Side-chain substitutions in a minibinder against cytochrome c

The target is cytochrome c from Hyphomicrobiales, possibly a single domain of it: MDRYADIVGILEGAVSSDDIGAHKNFWRTLTRDEFVAYKVFGSVALIAPSKVGNGFDPVESNLVKALEARQPFGRDVGVAGATFRRMPAGRPVVSQDQIDRVRAWLEAGAPA

The starting design is a 70-residue minibinder: SNSIKYMPEAEMRRQEREVEEMDEDTLEEYLRFLRSQDTGRFPREQYEQARRLFLLARRVLRRKRRERRQ

Backbone model:
């Protein structure tokens, strides 16, 4: 069962960069609780609560949408009308197996 | 939702500080986000905050582009 640190490892491997100060590596300073409450640009919630039960909803979570290049993400990879770039931008896609681990972690309540 | 909401003053000051620290790529994405907002339906105070953030982000982006060329 994946824990928060395992999910951070996936993200760190996907977006590692020599750019110092890029806030897109926001997880580097966040606890699990801060991460699940995080809002990009102060407005765009990273994680969506589940409509059923007490967990989180990977389908509606912007983190997963960004990894999968679903609206509103994917402008840089041809998603028409998208506002935001895919995560990661300019780097290889995160594998579906790794994205599925993120989804399962969210469904399990994002254990620390 | 992905809409800008009204922010208390302390939260607004935090957001402004974050904008000052954004790199060029992030600022371009942020400006695109701000342009996507249906500001014609915002209450006045929410519109004023969105406008302040837009003008700030545009000013910061212009400054960073100028500094990169030097």
């Amino acid at each position: 069962m994946d824990r928060y640190a395992d999910i951070v490892g996936i993200l760190e491997g996907a977006v590692s960069s020599d750019d110092i100060g890029a806030h897109k590596n926001f997880w580097r300073t966040l606890t699990r609780d801060e991460f699940v409450a995080y809002k990009v640009f102060g407005s765009v919630a990273l994680i969506a609560p589940s409509k059923v039960g007490n967990g989180f909803d990977p389908v509606e979570s912007n983190l997963v949408k960004a990894l999968e290049a679903r609206q509103p993400f994917g402008r840089d990879v041809g998603v028409a009308g998208a506002t935001f770039r895919r995560m990661p931008a300019g780097r290889p896609v995160v594998s579906q197996d790794q994205i599925d681990r993120v989804r399962a972690w969210l469904e399990a309540g994002a254990p620390a | 939702s992905n809409s800008i909401k009204y922010m208390p003053e302390a939260e607004m000051r935090r957001q402004e500080r974050e904008v000052e620290e954004m790199d060029e790529d992030t600022l371009e994405e942020y400006l695109r986000f701000l342009r996507s907002q249906d500001t014609g339906r915002f209450p006045r105070e929410q519109y004023e905050q969105a406008r302040r953030l837009f003008l700030l982000a545009r000013r910061v982006l212009r400054r960073k582009r100028r500094e990169r060329r030097q």

The site consists mostly of target loops. All structures and binding effects described here are computed, not measured, and may be mistaken.

Target Phe41 is surrounded by binder Met22, Thr26, Glu29, Tyr30 and Phe33, and its backbone hydrogen-bonds to binder Gln15. Phe33 also meets target Ser43, Val44 and Phe84. From the same second helix, Glu29 forms a salt bridge with target Arg85, and Arg32 hydrogen-bonds to the backbone of target Thr83. In the binder's N-terminal loop, Asn2 hydrogen-bonds to target Asn62.

Each candidate is built on, and compared with, the best design so far, called the reference.

Candidate 1. If I4S and D25Y go ahead, the reference is predicted to remain by far the better binder. Serine gives up the light contact between binder Ile4 and target Ser43. In helix 2, tyrosine lies against target Arg85 but removes a negative charge near it. The binder's hydrogen bond from Asn2 to target Asn62 also disappears. Either a loosened N-terminal loop or the lost charge could be responsible, and neither substitution is kept.

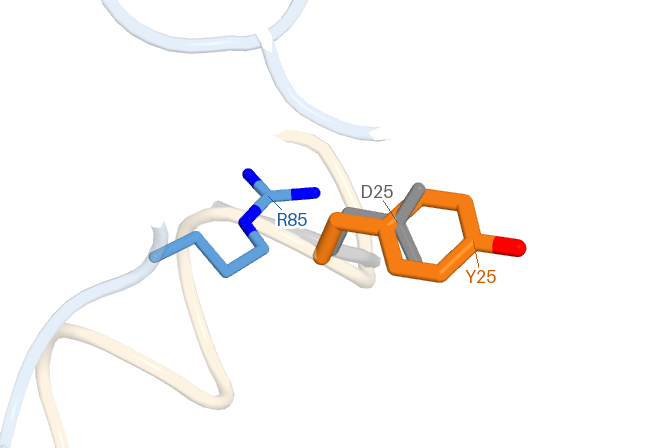
D25Y beside target Arg85, with the old side chain in gray, the new one in orange and the target in blue. Throughout, dashed lines are the polar contacts of just the one model drawn; the text follows the consensus of the predictions, so the two can differ.

Candidate 2. Here N2I, T26Y and F33K are examined. Predicted binding is greatly diminished by them. The binder cannot be placed reliably, so only the old contacts offer clues. Lysine would bring a charge among target Phe41, Val44 and Phe84, where binder Phe33 supplies a nonpolar ring. Isoleucine cannot reproduce a side-chain hydrogen bond to target Asn62, and tyrosine may crowd Phe41.

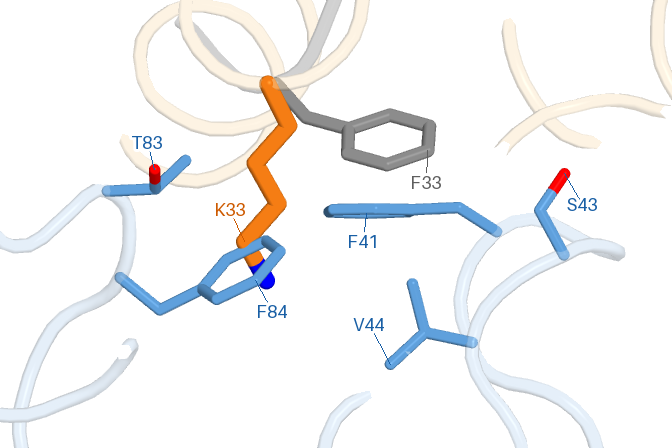
F33K laid onto the reference pose, with target Phe41, Ser43, Val44 and Phe84.

Candidate 3. Modelling D25A with E29Q places the pair below the reference. Binder Glu29 pairs with the charge of target Arg85 and hydrogen-bonds to its backbone. Glutamine, similar in size but neutral, makes neither interaction and only grazes its surroundings. Ala25 also loses the binder aspartate's faint contact with Arg85. Negative charge appears useful here, although the substitutions cannot be judged separately.

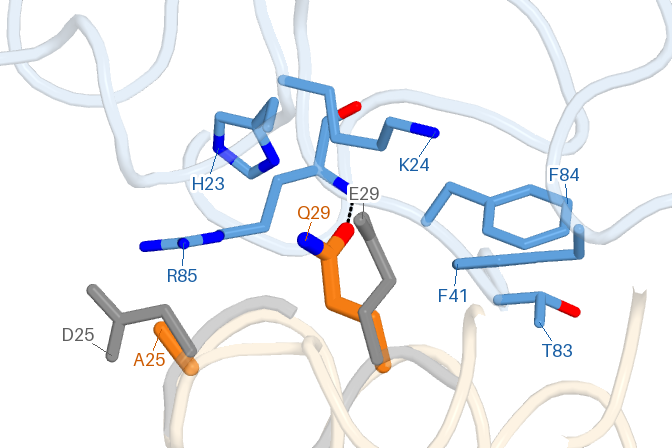
E29Q and D25A near target His23, Phe41, Phe84 and Arg85.

Candidate 4. E11S is worth a look, because it leaves predicted binding about where it is. Binder Glu11, in helix 1, only brushes target Gly42, and serine makes no lasting contact. The glutamate seems to contribute little from the edge of the interface. The starting design remains the reference.

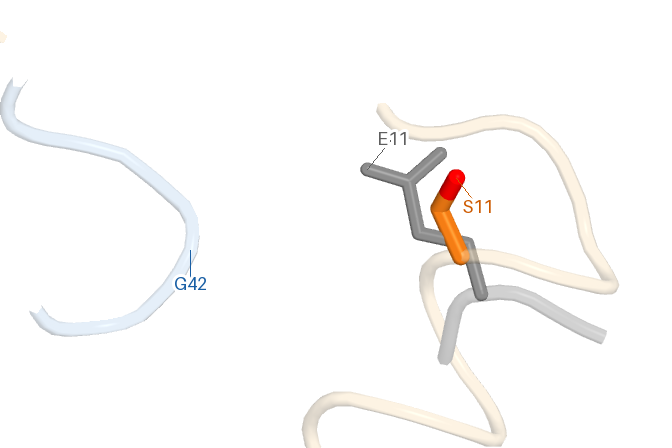
E11S near target Gly42.

Candidate 5. Per the model, I4F with Q15L probably enhances recognition of the target. In helix 1, binder Leu15 trades glutamine's hydrogen bond to the backbone of target Phe41 for nonpolar contact with that residue. Binder Phe4 skims target Ser43, much as isoleucine does. Elsewhere, binder Met22 and Thr26 gain contact with target Ala22, while binder Phe33 loses it with Phe41. Covering an aromatic residue with leucine is a plausible benefit, but Q15L is not tested alone. Both substitutions enter the reference.

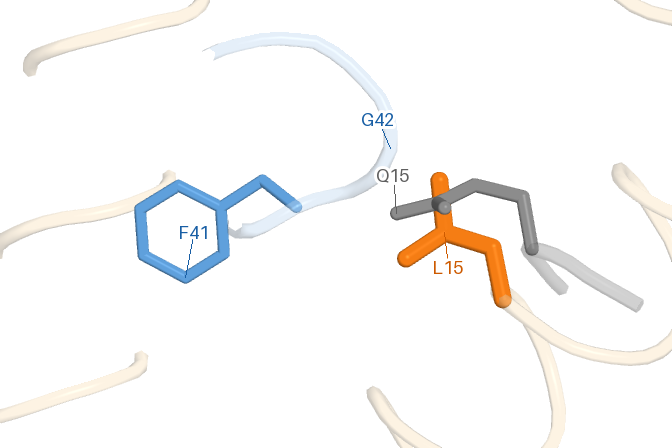
Q15L beside target Phe41 and Gly42.

Candidate 6. If M22K, E29R and R32Q go ahead, the reference is expected to be much the stronger binder. No dependable arrangement of the complex emerges. Judging from the reference, binder Arg29 would face target Arg85 with a like charge, and Lys22 would replace a nonpolar neighbor of target Phe41. The shorter Gln32 might not reach the backbone of target Thr83.

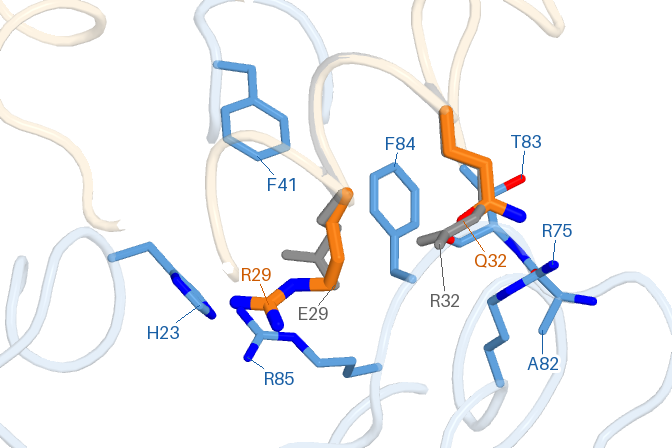
E29R and R32Q laid onto the reference pose, with target Arg75, Thr83, Phe84 and Arg85.

Candidate 7. Here K5P, T26Y and F33W are examined. Computed binding falls sharply. Binder Pro5 rests against target Ser43, and Trp33 adds target Phe41 to the contacts that phenylalanine makes. However, binder positions 22 and 26 both lose target Ala22, and Arg32 loses its hydrogen bond to target Thr83. The larger rings may shift helix 2, a reminder that new contacts can come at the expense of existing ones.

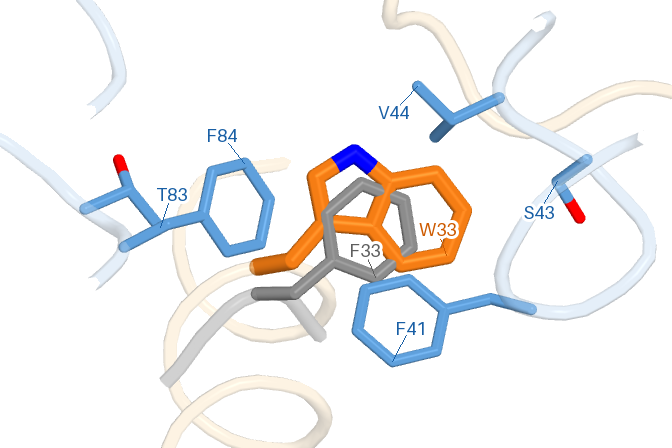
F33W among target Phe41, Ser43, Val44 and Phe84.

Candidate 8. Modelling E29V with R32W places the pair far below the reference. The resulting complex is too uncertain to interpret. Chemically, valine cannot maintain the salt bridge to target Arg85. Tryptophan removes a positive charge close to target Arg75, which might seem helpful, but it probably also sacrifices the binder arginine's hydrogen bond to target Thr83.

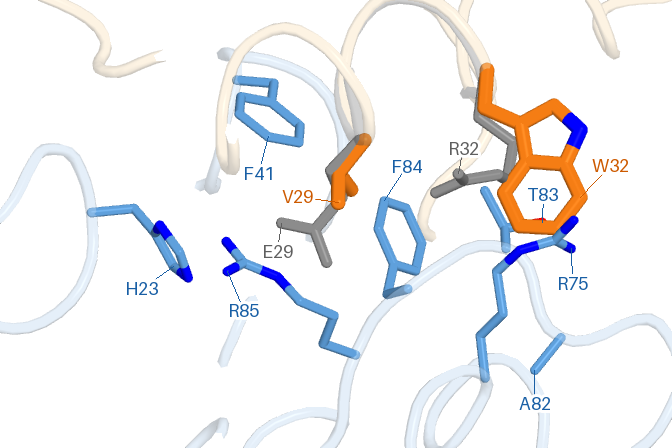
R32W and E29V laid onto the reference pose, with target Arg75, Thr83, Phe84 and Arg85.

Candidate 9. The combination of Y30F, F33E and S36D is worth a look, because it severely impairs predicted binding. The model finds no convincing position for the binder. Glu33 would put a carboxylate against target Val44 and Phe84, where shedding its water should be costly. That makes F33E the likeliest cause, since Y30F keeps a ring for target Phe41 and binder Ser36 has no persistent contact to lose.

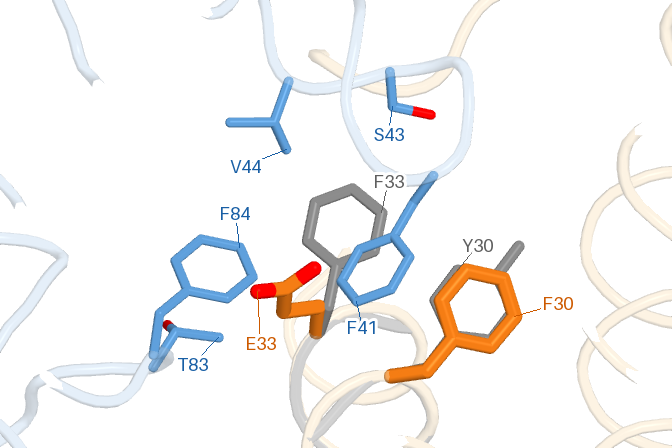
F33E and Y30F laid onto the reference pose, with target Phe41, Val44 and Phe84.

Candidate 10. Per the model, S1M, T26Q and Y30F together probably impair recognition. Binder Thr26 fits against target Ala22, His23 and Phe41, whereas glutamine retains only His23. Binder Phe30 still meets Phe41, and Met1 makes only glancing contacts. Gains elsewhere, including a salt bridge from binder Asp23 to target Lys24, do not compensate. The compact threonine may fit this spot better than a longer polar side chain.

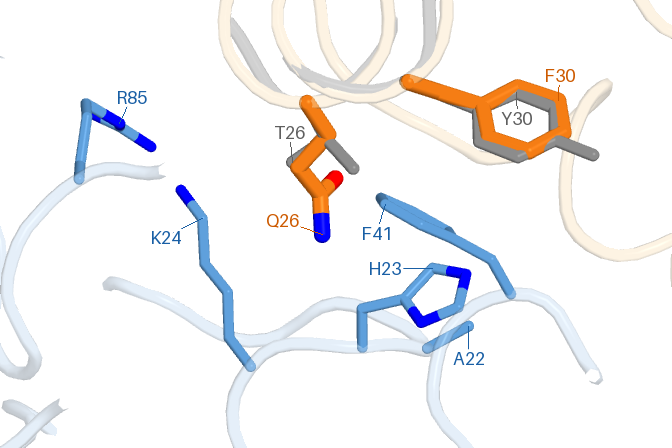
T26Q and Y30F near target Ala22, His23 and Phe41.

Candidate 11. If S1L, F4M and M7K go ahead, the reference will be roughly matched in predicted binding. Within the binder's N-terminal loop, positions 1 and 4 remain only loosely engaged. Lys7 sits more firmly against target Gly42 than methionine does and hydrogen-bonds to target Ser43. The contacts do not explain why this brings no gain, and the substitutions are not carried forward.

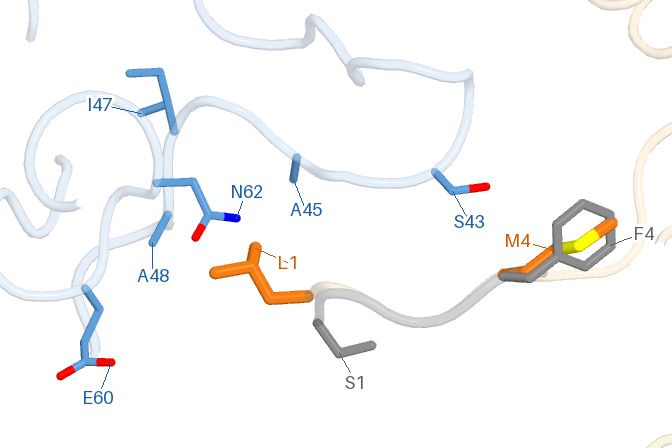
S1L and F4M near target Ser43, Ala45 and Asn62.

Candidate 12. Here S1F and R32K are examined. Predicted binding is diminished by them. Binder Phe1 reaches target Pro72 and Phe84, and binder Glu29 gains a salt bridge to target Arg75. Lys32 stays against target Arg75 and Thr83 but lacks arginine's hydrogen bond to the Thr83 backbone. Arginine's guanidinium group may matter more than its charge alone, though S1F could share the cost.

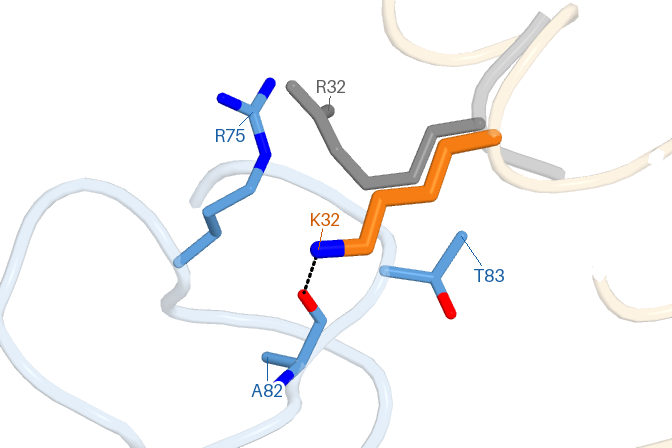
R32K beside target Arg75, Ala82 and Thr83.

Candidate 13. Modelling K5L against the target places it above the reference. Binder Lys5 only grazes target Ser43. Leucine settles against target Lys39 and Ser43, and its backbone hydrogen-bonds to Ser43. Farther away, binder Asp23 gains a salt bridge with target Lys24, while binder Met22 and Thr26 lose contact with target Ala22. Because K5L is the only substitution, it earns the credit, possibly by seating the N-terminal loop more snugly. It joins the reference.

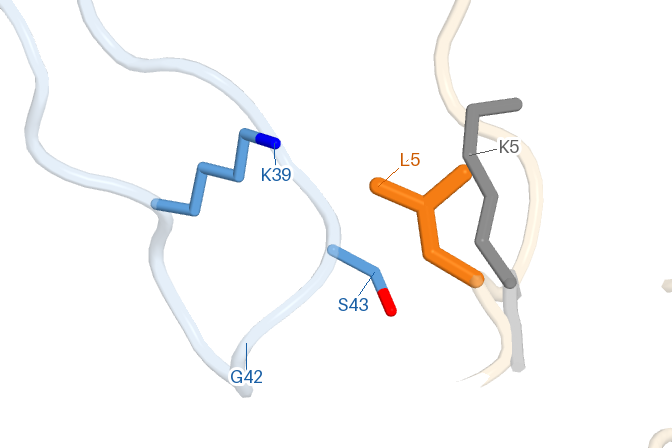
K5L beside target Lys39, Gly42 and Ser43.

Candidate 14. The combination of L15M, D25E and T26E is worth a look, because it impairs modelled binding. Binder Met15 still contacts target Phe41, and Glu25 keeps a salt bridge to target Arg85, although with less close contact. Glu26 leaves Phe41 for target His23 and Lys24, hydrogen-bonding to the His23 backbone. As with T26Q, uncovering Phe41 may cost more than the polar contacts return.

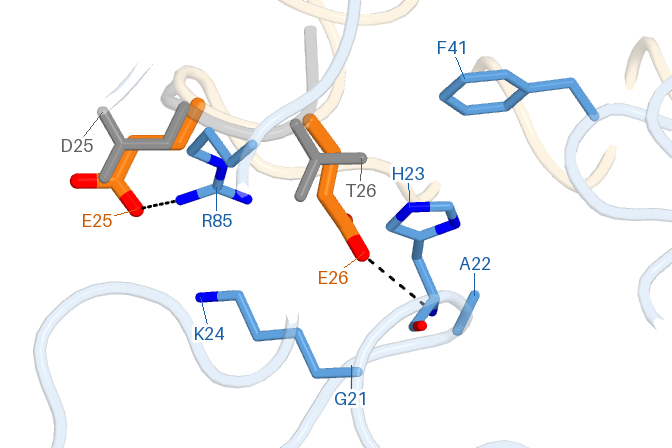
T26E and D25E near target His23, Lys24, Phe41 and Arg85.

Candidate 15. Per the model, E18D, E21I and E29A probably impair recognition substantially. No trustworthy bound structure results. In the reference, binder Glu18 hardly reaches the target and Glu21 has no regular partner there, while Glu29 engages target Phe84 and Arg85. Alanine lacks both the reach and the charge for that role, so E29A is the main suspect.

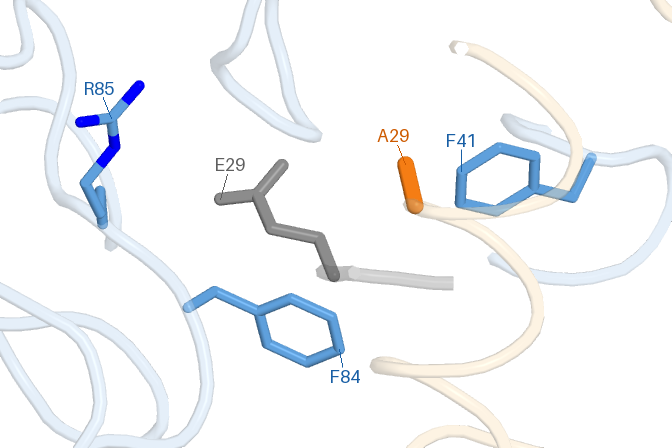
E29A laid onto the reference pose, with target Phe41, Phe84 and Arg85.

Candidate 16. If L5I, E29H and F33Y go ahead, the reference is predicted to bind far better than the candidate. The binder's placement is again unresolved. Histidine, being mostly neutral, is a poor stand-in for glutamate beside target Arg85. Tyrosine would add a hydroxyl near target Val44 and Phe84, and isoleucine's branching could disturb the binder loop. Any of these might contribute.

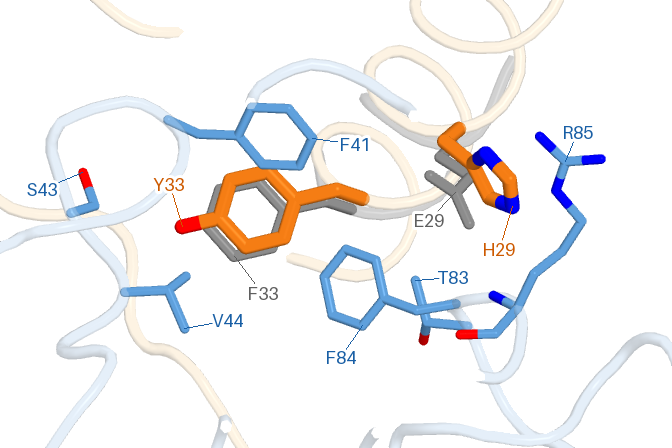
F33Y and E29H laid onto the reference pose, with target Phe41, Val44, Phe84 and Arg85.

Candidate 17. Here L5R, E9R and Q46K are examined. Predicted binding is enhanced by them. Binder Arg5 preserves leucine's contacts with target Lys39 and Ser43 and adds a hydrogen bond to the backbone of target Gly42, despite lying near the positive Lys39. Its long stem may serve as leucine does while its tip supplies a donor. Binder Arg9 in helix 1 and Lys46 in helix 3 make no sustained target contact, but could act through overall charge or the fold. All three enter the reference.

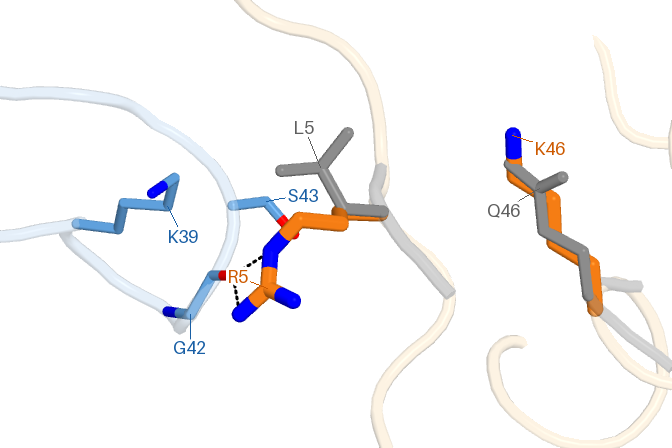
L5R and Q46K, shown with target Lys39, Gly42 and Ser43.

Candidate 18. Modelling R5T with D25W places the pair below the reference. Binder Thr5 keeps the backbone hydrogen bond to target Ser43 but loses target Lys39 and Gly42, presumably because it is too short. Trp25 leans against target Arg85 without offering an opposite charge, and binder Thr26 loses its hydrogen bond to that arginine. Neither substitution is kept.

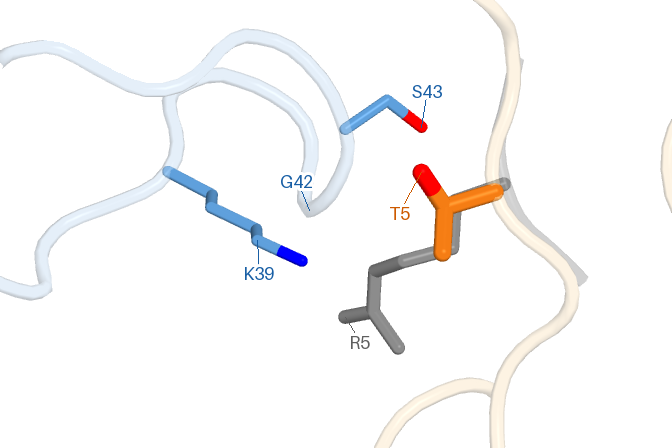
R5T beside target Lys39, Gly42 and Ser43.

The best design overall is candidate 17: SNSFRYMPRAEMRRLEREVEEMDEDTLEEYLRFLRSQDTGRFPREKYEQARRLFLLARRVLRRKRRERRQ

It carries I4F, K5R, E9R, Q15L and Q46K relative to the start. It is predicted to bind far better than the starting design, and its interface is modelled with confidence.

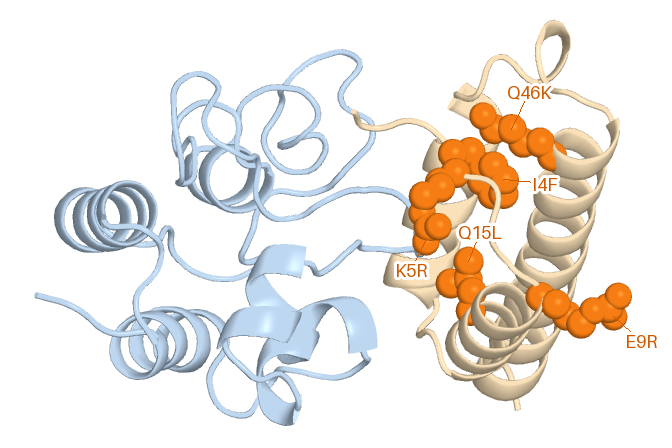
The final complex, with the target in pale blue, the binder in pale orange and the side chains that differ from the start as orange spheres.

The predictions favor a binder that surrounds target Phe41 with nonpolar surface, supplied here by Leu15, Met22, a compact Thr26 and Tyr30, and that sets Phe33 against target Val44 and Phe84. They favor glutamate at binder position 29 for target Arg85, and arginine at 32 for the backbone of target Thr83. In the binder's N-terminal loop, Asn2 retains its hydrogen bond to target Asn62, and position 5 does best with leucine or arginine lying along target Lys39 and Ser43.

The predictions argue against removing the binder's negative charge at 29, adding charge or bulk at 33, lengthening 26, or placing large rings at 25. These cautions all come from candidates with several substitutions, so they are recurring patterns whose individual causes remain uncertain.